# Fitting a nanobody to a bacterial monooxygenase

A glutamate juts from a helix of the target, an antibiotic biosynthesis monooxygenase from Ktedonobacteria, and hydrogen-bonds to two consecutive backbone positions in the starting nanobody's CDR2. All structures and outcomes here reflect a computer model's view of the interface, not laboratory measurements.

Target: MMQRNDNEVTEDKVTLPPVVLINVFEVPIEKGSAFVEWWKQSSEALKKEAGFIDAKLHRSLQPGARFQFINIAHWETAESLELARTKNQEVLQSLTPGRGTPALYEITAQY

Starting nanobody: QVQLQESGGGLVQPGGSLRLSCAASGRIPSNFVMSWFRQAPGKEREFVATALEIFKSEFYADSVQGRFTVSRDNAKNTVYLQMNSLKPEDTAVYYCAIIPFSPSNKLRFYWGQGTQVTVSS

Folding the sequences together gives this model.
């Protein structure tokens, strides 16, 4: 006899903590425009996913900075971000003109 | 449907340890996250811990940070929760959840039956 031991819940009555994704990019200076285009295309896929809040790509104002671009993105949950990136791995791994180093953060203080 | 079975709960004294397991079987989704939640009597179910595959990262509720460790055995589709330095306020039914990918804007949860953890002198 097959036994069901779960209860499907489509409403978000359970609270999961929010997360900040910060991805720092090493991008050769001559590839900056191509990198921005790649980011815009990748963001089109990700901004449609459940849990996406926003993302802002920042270009360094410092000449010669190692990290020419930094993406800061807010997601409703770490779980939603994980699921979104798993679904979109192919787009995110496409020909990127830069090398990213992503990490996850929580907001621990704000004004 | 996917089926979840928690185990490892019990009665323990303050300061003690327990290790919970949750095995997934049946129709396991191709894209999912496994997480731990808990529900104390008269309270809403609250997040405890999650293990992320892509980010190789573990997330914890503030109340358990530094005391609990979540891990996953992908070959067995099993997630574990090592609970150390247990306190009376950790007394709850502990639930494993699978959160599959969904195209909707709302997370969908498949819950196990739960396992009771009681921390009492």

Numbering is sequential along each chain, and substitutions are always in the binder.

## F to G at position 32, V to I at position 33

In CDR1, F32 grazes target L83, while V33 rests against target E79, E82 and L83. Should these substitutions leave binding intact or change it?

Prediction: Leave it about intact. G32 makes no steady contact, and I33 touches only target E79. The starting nanobody remains the working design.

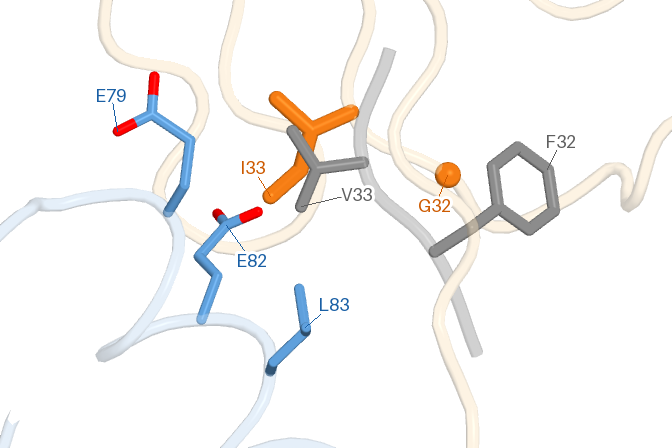
Substitutions at 32 and 33 beside target E79, E82 and L83, with old side chains gray, new ones orange and target residues blue. The close-ups each come from a single predicted structure, whose polar contacts are dashed; some don't hold up in repeat predictions, and the text doesn't count them.

## V to F at position 33

Binder V33 sits against three residues of the target helix. Does a candidate with phenylalanine here lose affinity?

Prediction: Yes, a great deal. No reliable pose emerges, perhaps because the ring cannot fit against the helix.

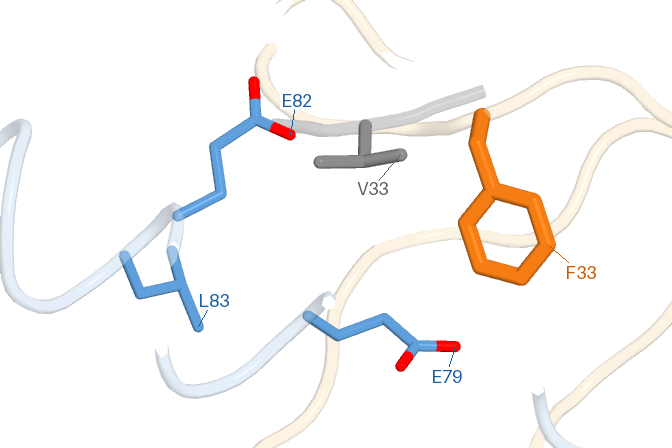
V to F at position 33, with target E79, E82 and L83.

## F to K at position 59

CDR2's F59 contacts target V19, A78 and L104. Is lysine expected to enhance or reduce affinity?

Prediction: Enhance it, and this becomes the working design. K59 meets target P17 and forms a salt bridge with target E106, so complementary charge probably helps. Binder R45 also pairs with target E8.

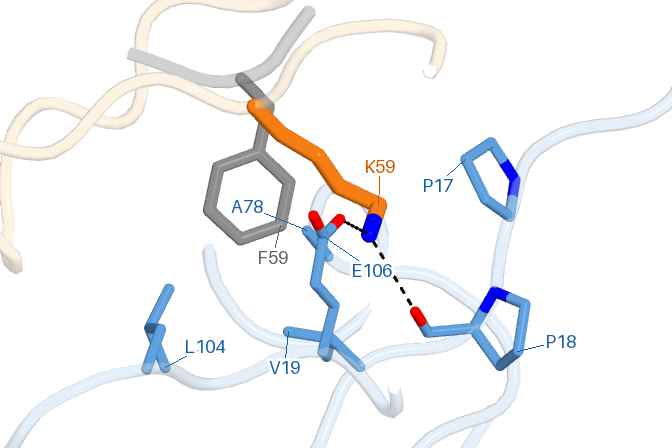
F to K at position 59, with target P17, V19 and E106.

## V to R at position 33

Binder V33 lies beside the target's acidic E79 and E82. Would you keep or drop an arginine here?

Prediction: Drop it; binding suffers badly. The pose shifts, and R33 only grazes target L16 and E79. Bulk seems to outweigh any charge attraction.

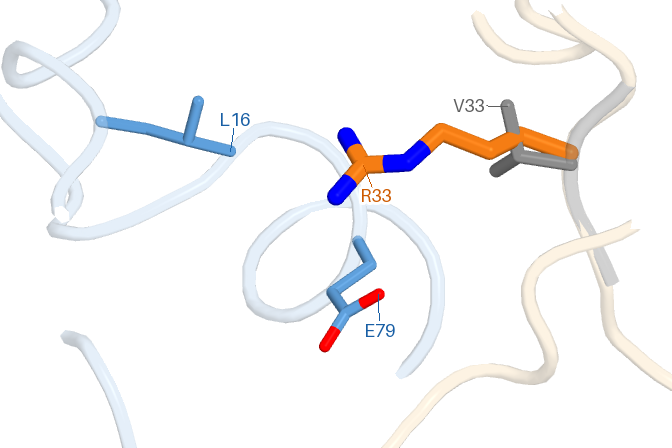
V to R at position 33 near target L16 and E79, with the old binder laid onto the new pose.

## R to K at position 108

CDR3's R108 touches target V9 and forms a salt bridge with target E11. Does this candidate retain, exceed or fall short of the working design's binding?

Prediction: It retains it, but is not carried forward. K108 touches both residues without the salt bridge, which therefore looks dispensable.

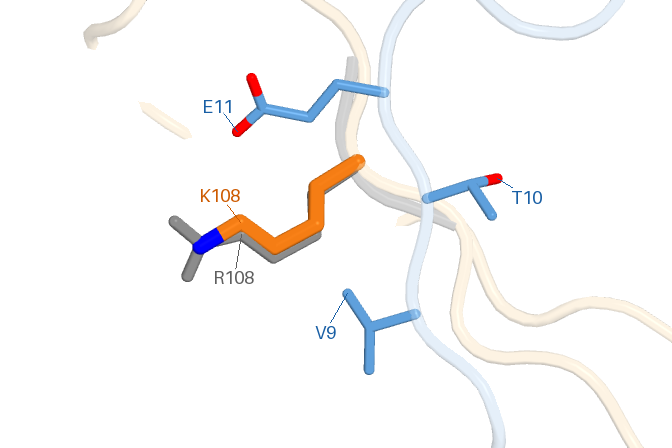
R to K at position 108, with target V9 and E11.

## N to E at position 105, Y to N at position 110

In CDR3, N105 skims target A50, and Y110 leans on target V9. Can this pair be regarded as beneficial?

Prediction: No, it is detrimental. Both new residues make only faint contact, and binder R45 loses its salt bridge. Reduced cover of target V9 may contribute.

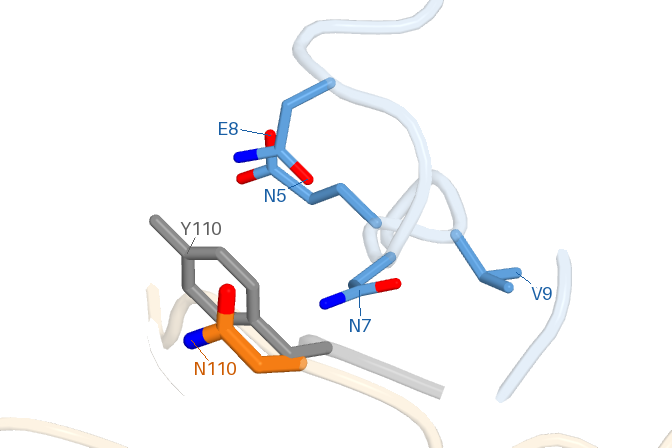
Y to N at position 110, with target N5, N7 and V9.

## L to Y at position 52, F to I at position 55

In CDR2, L52 touches target A78 and E82, while F55 nestles among target L21, L81, R85 and L104. Should binding hold or change?

Prediction: Change, much for the worse. Y52 hydrogen-bonds to target E79 as binder T50 loses that partner, and I55 misses target L21 and R85. Either crowding or poorer filling could be responsible.

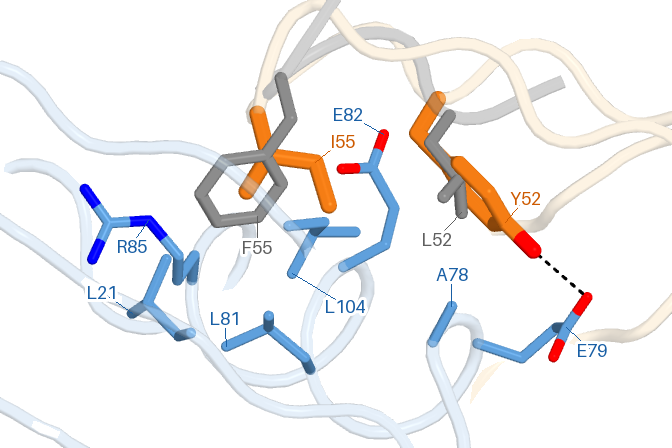
Substitutions at 52 and 55, with target L21, E79 and R85.

## N to K at position 31, E to N at position 53

CDR1's N31 hydrogen-bonds to the backbone of target L83, and CDR2's E53 uses its own backbone to bond to target E82. Does this candidate lose affinity?

Prediction: Yes, affinity falls. N53 preserves its bond, but K31 touches only target T86, making the lost asparagine bond a plausible cause.

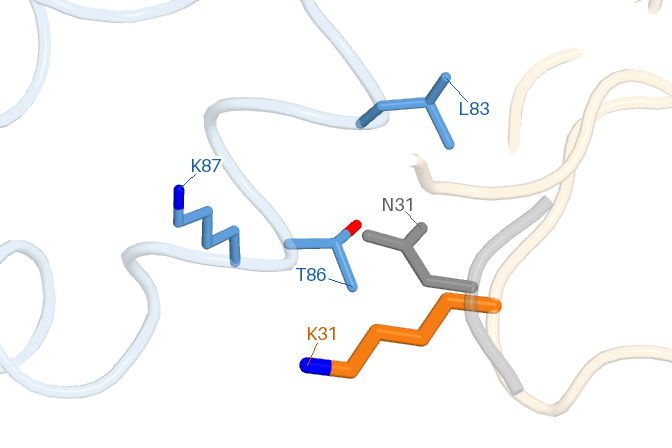
N to K at position 31, with target L83, T86 and K87.

## P to M at position 100, F to L at position 101

In CDR3, P100 brushes target L83, and F101 contacts target L83 and K87. Is this pair expected to enhance or reduce affinity?

Prediction: Enhance it, and both join the working design. M100 stays marginal, L101 keeps target L83, and binder L107 reaches target S80. The loop may settle better, though the contacts offer no clear explanation.

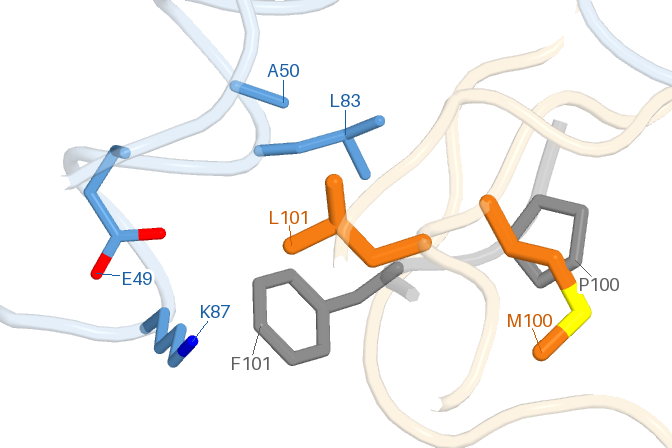
Substitutions at 100 and 101, with target L83 and K87.

## S to W at position 35

CDR1's small S35 scarcely reaches target E79. Would you keep or drop a tryptophan here?

Prediction: Drop it; binding suffers greatly. W35 touches target L16 and hydrogen-bonds to target E79, but binder N31, V33 and F47 each lose a contact. The large ring probably wedges the surfaces apart.

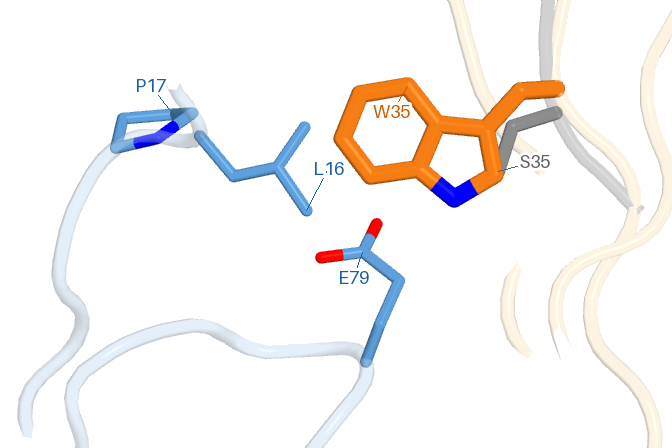
S to W at position 35, with target L16, P17 and E79.

## S to R at position 35, F to S at position 109

Binder S35 grazes target E79. CDR3's F109 covers target V14 and L16 and bonds backbone to backbone with target T10. Does this candidate match, exceed or fall short of the working design?

Prediction: It falls far short. R35 forms a salt bridge with target E79, but the pose shifts and S109 keeps only target V14. Both added bulk and lost hydrophobic contact may hurt.

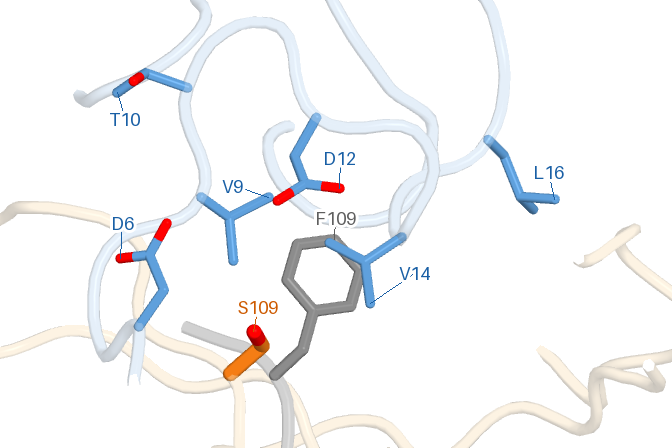
F to S at position 109, with target T10, V14 and L16.

## F to N at position 109

Binder F109 lays its ring on target V14 and L16. Can asparagine be regarded as beneficial?

Prediction: No, it is highly detrimental. N109 keeps the backbone bond to target T10 but loses both hydrophobic contacts, suggesting that these are what the position needs.

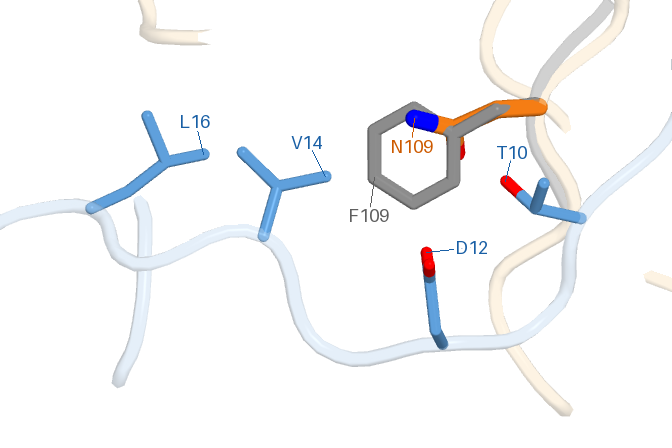
F to N at position 109, with target T10, V14 and L16.

## L to Y at position 107, F to D at position 109

CDR3's L107 touches target S80, while F109 engages target T10, V14 and L16. Should binding stay intact or change?

Prediction: Change, sharply for the worse. Y107 adds hydrogen bonds to target A50 and S80, but D109 hardly makes contact. Carboxylate probably suits this hydrophobic patch and its acidic surroundings poorly. Tyrosine's own effect is unresolved.

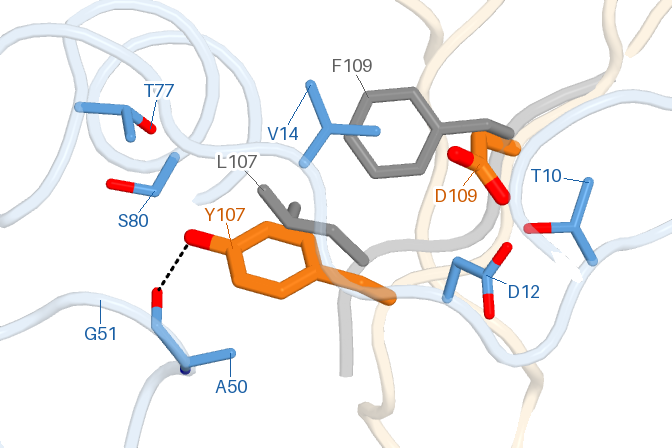
Substitutions at 107 and 109, with target V14, A50 and S80.

## E to K at position 53, R to K at position 108

The backbone of binder E53 bonds to target E82, and binder R108 pairs with target E11. Does this candidate lose affinity?

Prediction: No, affinity is roughly preserved, and the working design stands. K108 again lacks the salt bridge. K53 keeps the backbone bond, which may explain why charge reversal is tolerated.

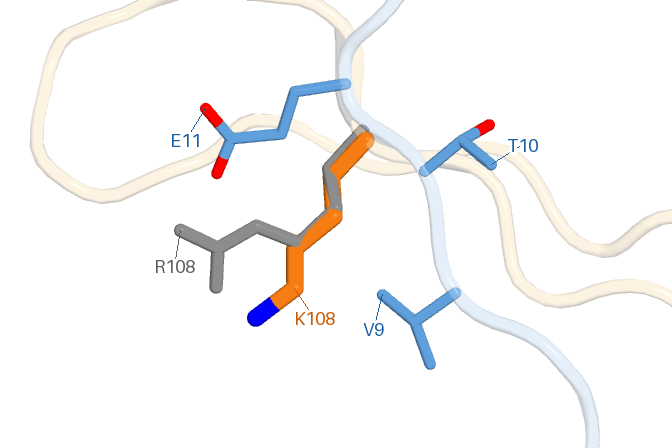
R to K at position 108, with target V9, T10 and E11.

## I to L at position 54, K to M at position 59

In CDR2, I54 contacts target E82, R85 and T86, while K59 engages target P17, P18 and E106. Is the pair expected to enhance or reduce affinity?

Prediction: Enhance it, and both are carried forward. L54 lets go of target T86, and M59 trades polar bonds for a seat against target P17, V19 and A78. Nonpolar contact may repay the lost salt bridge, though neither substitution is tested alone.

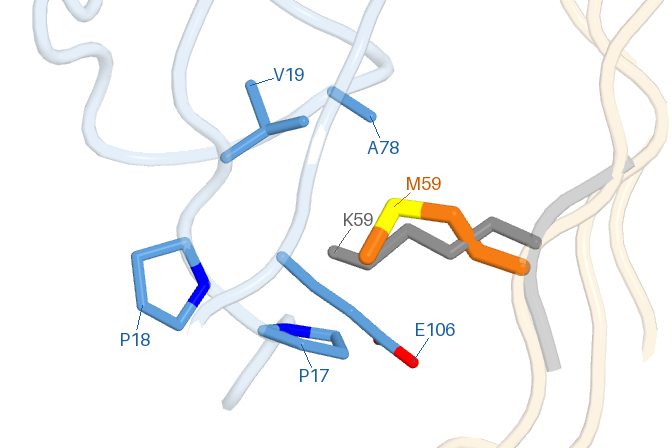
K to M at position 59, with target P17, V19, A78 and E106.

## L to E at position 52, F to Y at position 55

Binder L52 rests on target A78 and E82, and binder F55 on the patch around target L21 and L104. Would you keep or drop this candidate?

Prediction: Drop it; binding suffers severely. No dependable pose emerges. Repulsion between the new glutamate and target E82 is one possible cause.

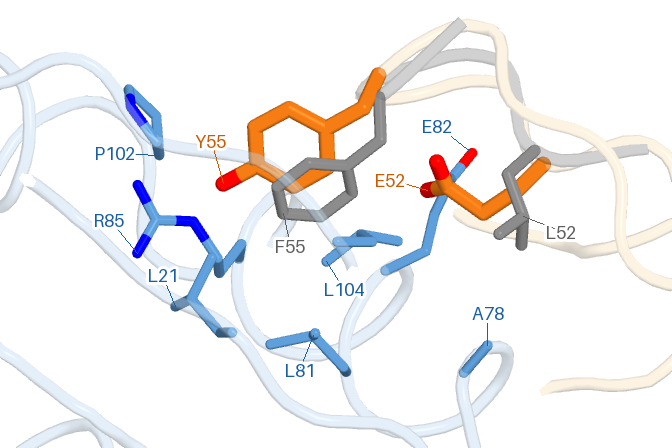
Substitutions at 52 and 55 near target L21, A78 and E82, with the candidate laid onto the earlier pose.

## T to M at position 50, F to Y at position 109

CDR2's T50 hydrogen-bonds to target E79, and CDR3's F109 covers target L16. Does this candidate retain, exceed or fall short of the working design's binding?

Prediction: It falls short. M50 touches target E79 without the hydrogen bond, while Y109 bonds to it and swaps target L16 for V14. The new bond apparently fails to offset the losses.

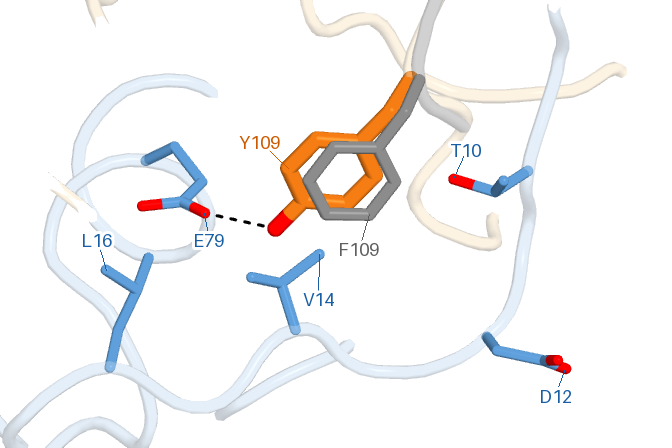
F to Y at position 109, with target V14, L16 and E79.

## F to Y at position 55

Binder F55 contacts target L21, L81, E82, R85 and L104. Can tyrosine alone be regarded as beneficial?

Prediction: No, it is inconsequential, and F55 stays. Y55 lies against target L21, P102, A103 and L104, apparently an even trade. This implicates the glutamate at binder position 52, alone or in combination, in the earlier pair's failure.

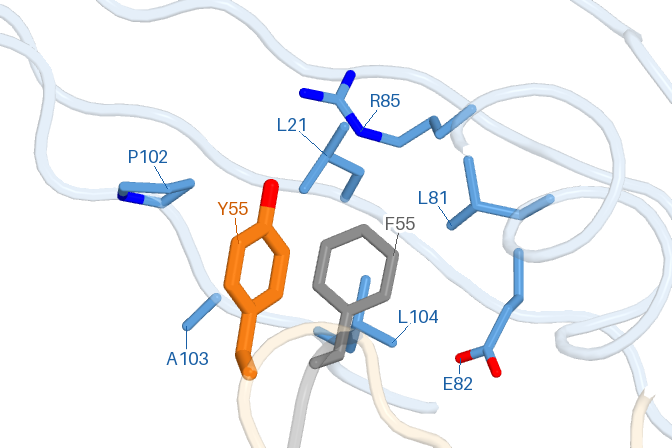
F to Y at position 55, with target L21, P102, A103 and L104.

## F to L at position 55, M to F at position 59

Binder F55 reaches target L21 and its neighbours, while binder M59 touches target P17, V19 and A78. Should binding hold or change?

Prediction: Change, for the worse. L55 misses target L21, and F59 exchanges target P17 for L104. Both echo earlier, less favored residues, so either could be responsible.

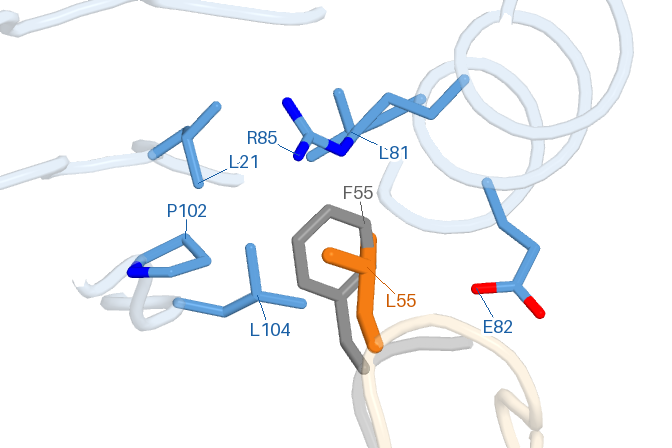
F to L at position 55, with target L21, L81 and L104.

## The resulting design and the target's preferences

The best design carries I to L at position 54, F to M at position 59, P to M at position 100 and F to L at position 101. Its interface is confidently modelled, and its predicted binding is far better than the starting nanobody's.

Final nanobody: QVQLQESGGGLVQPGGSLRLSCAASGRIPSNFVMSWFRQAPGKEREFVATALELFKSEMYADSVQGRFTVSRDNAKNTVYLQMNSLKPEDTAVYYCAIIMLSPSNKLRFYWGQGTQVTVSS

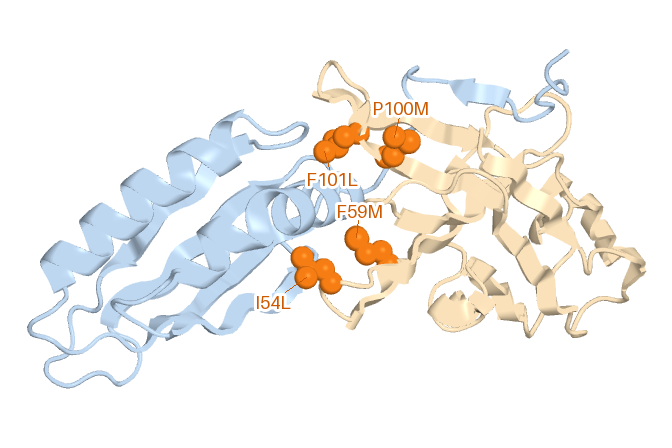
The final complex, with the target pale blue, the binder pale orange and side chains that differ from the start as orange spheres.

The predictions favor phenylalanine at binder position 109, joining framework F37 and F47 around target L16, and an aromatic ring at 55 that reaches target L21. Along the target helix, they favor a compact aliphatic residue at binder position 33. Paired substitutions also support leucine at 52 and the hydrogen bonds of binder N31 and T50. Position 59 appears to suit a long, flexible side chain reaching target P17, while binder L54, M100 and L101 are favored only as tested, in pairs. Lysine is tolerated at 53 and 108.

The predictions argue against bulky residues at binder positions 33 and 35, small polar or acidic ones at 109, and probably an acid at 52. In these models, a new hydrogen bond or salt bridge does not rescue a candidate that fits the surface poorly.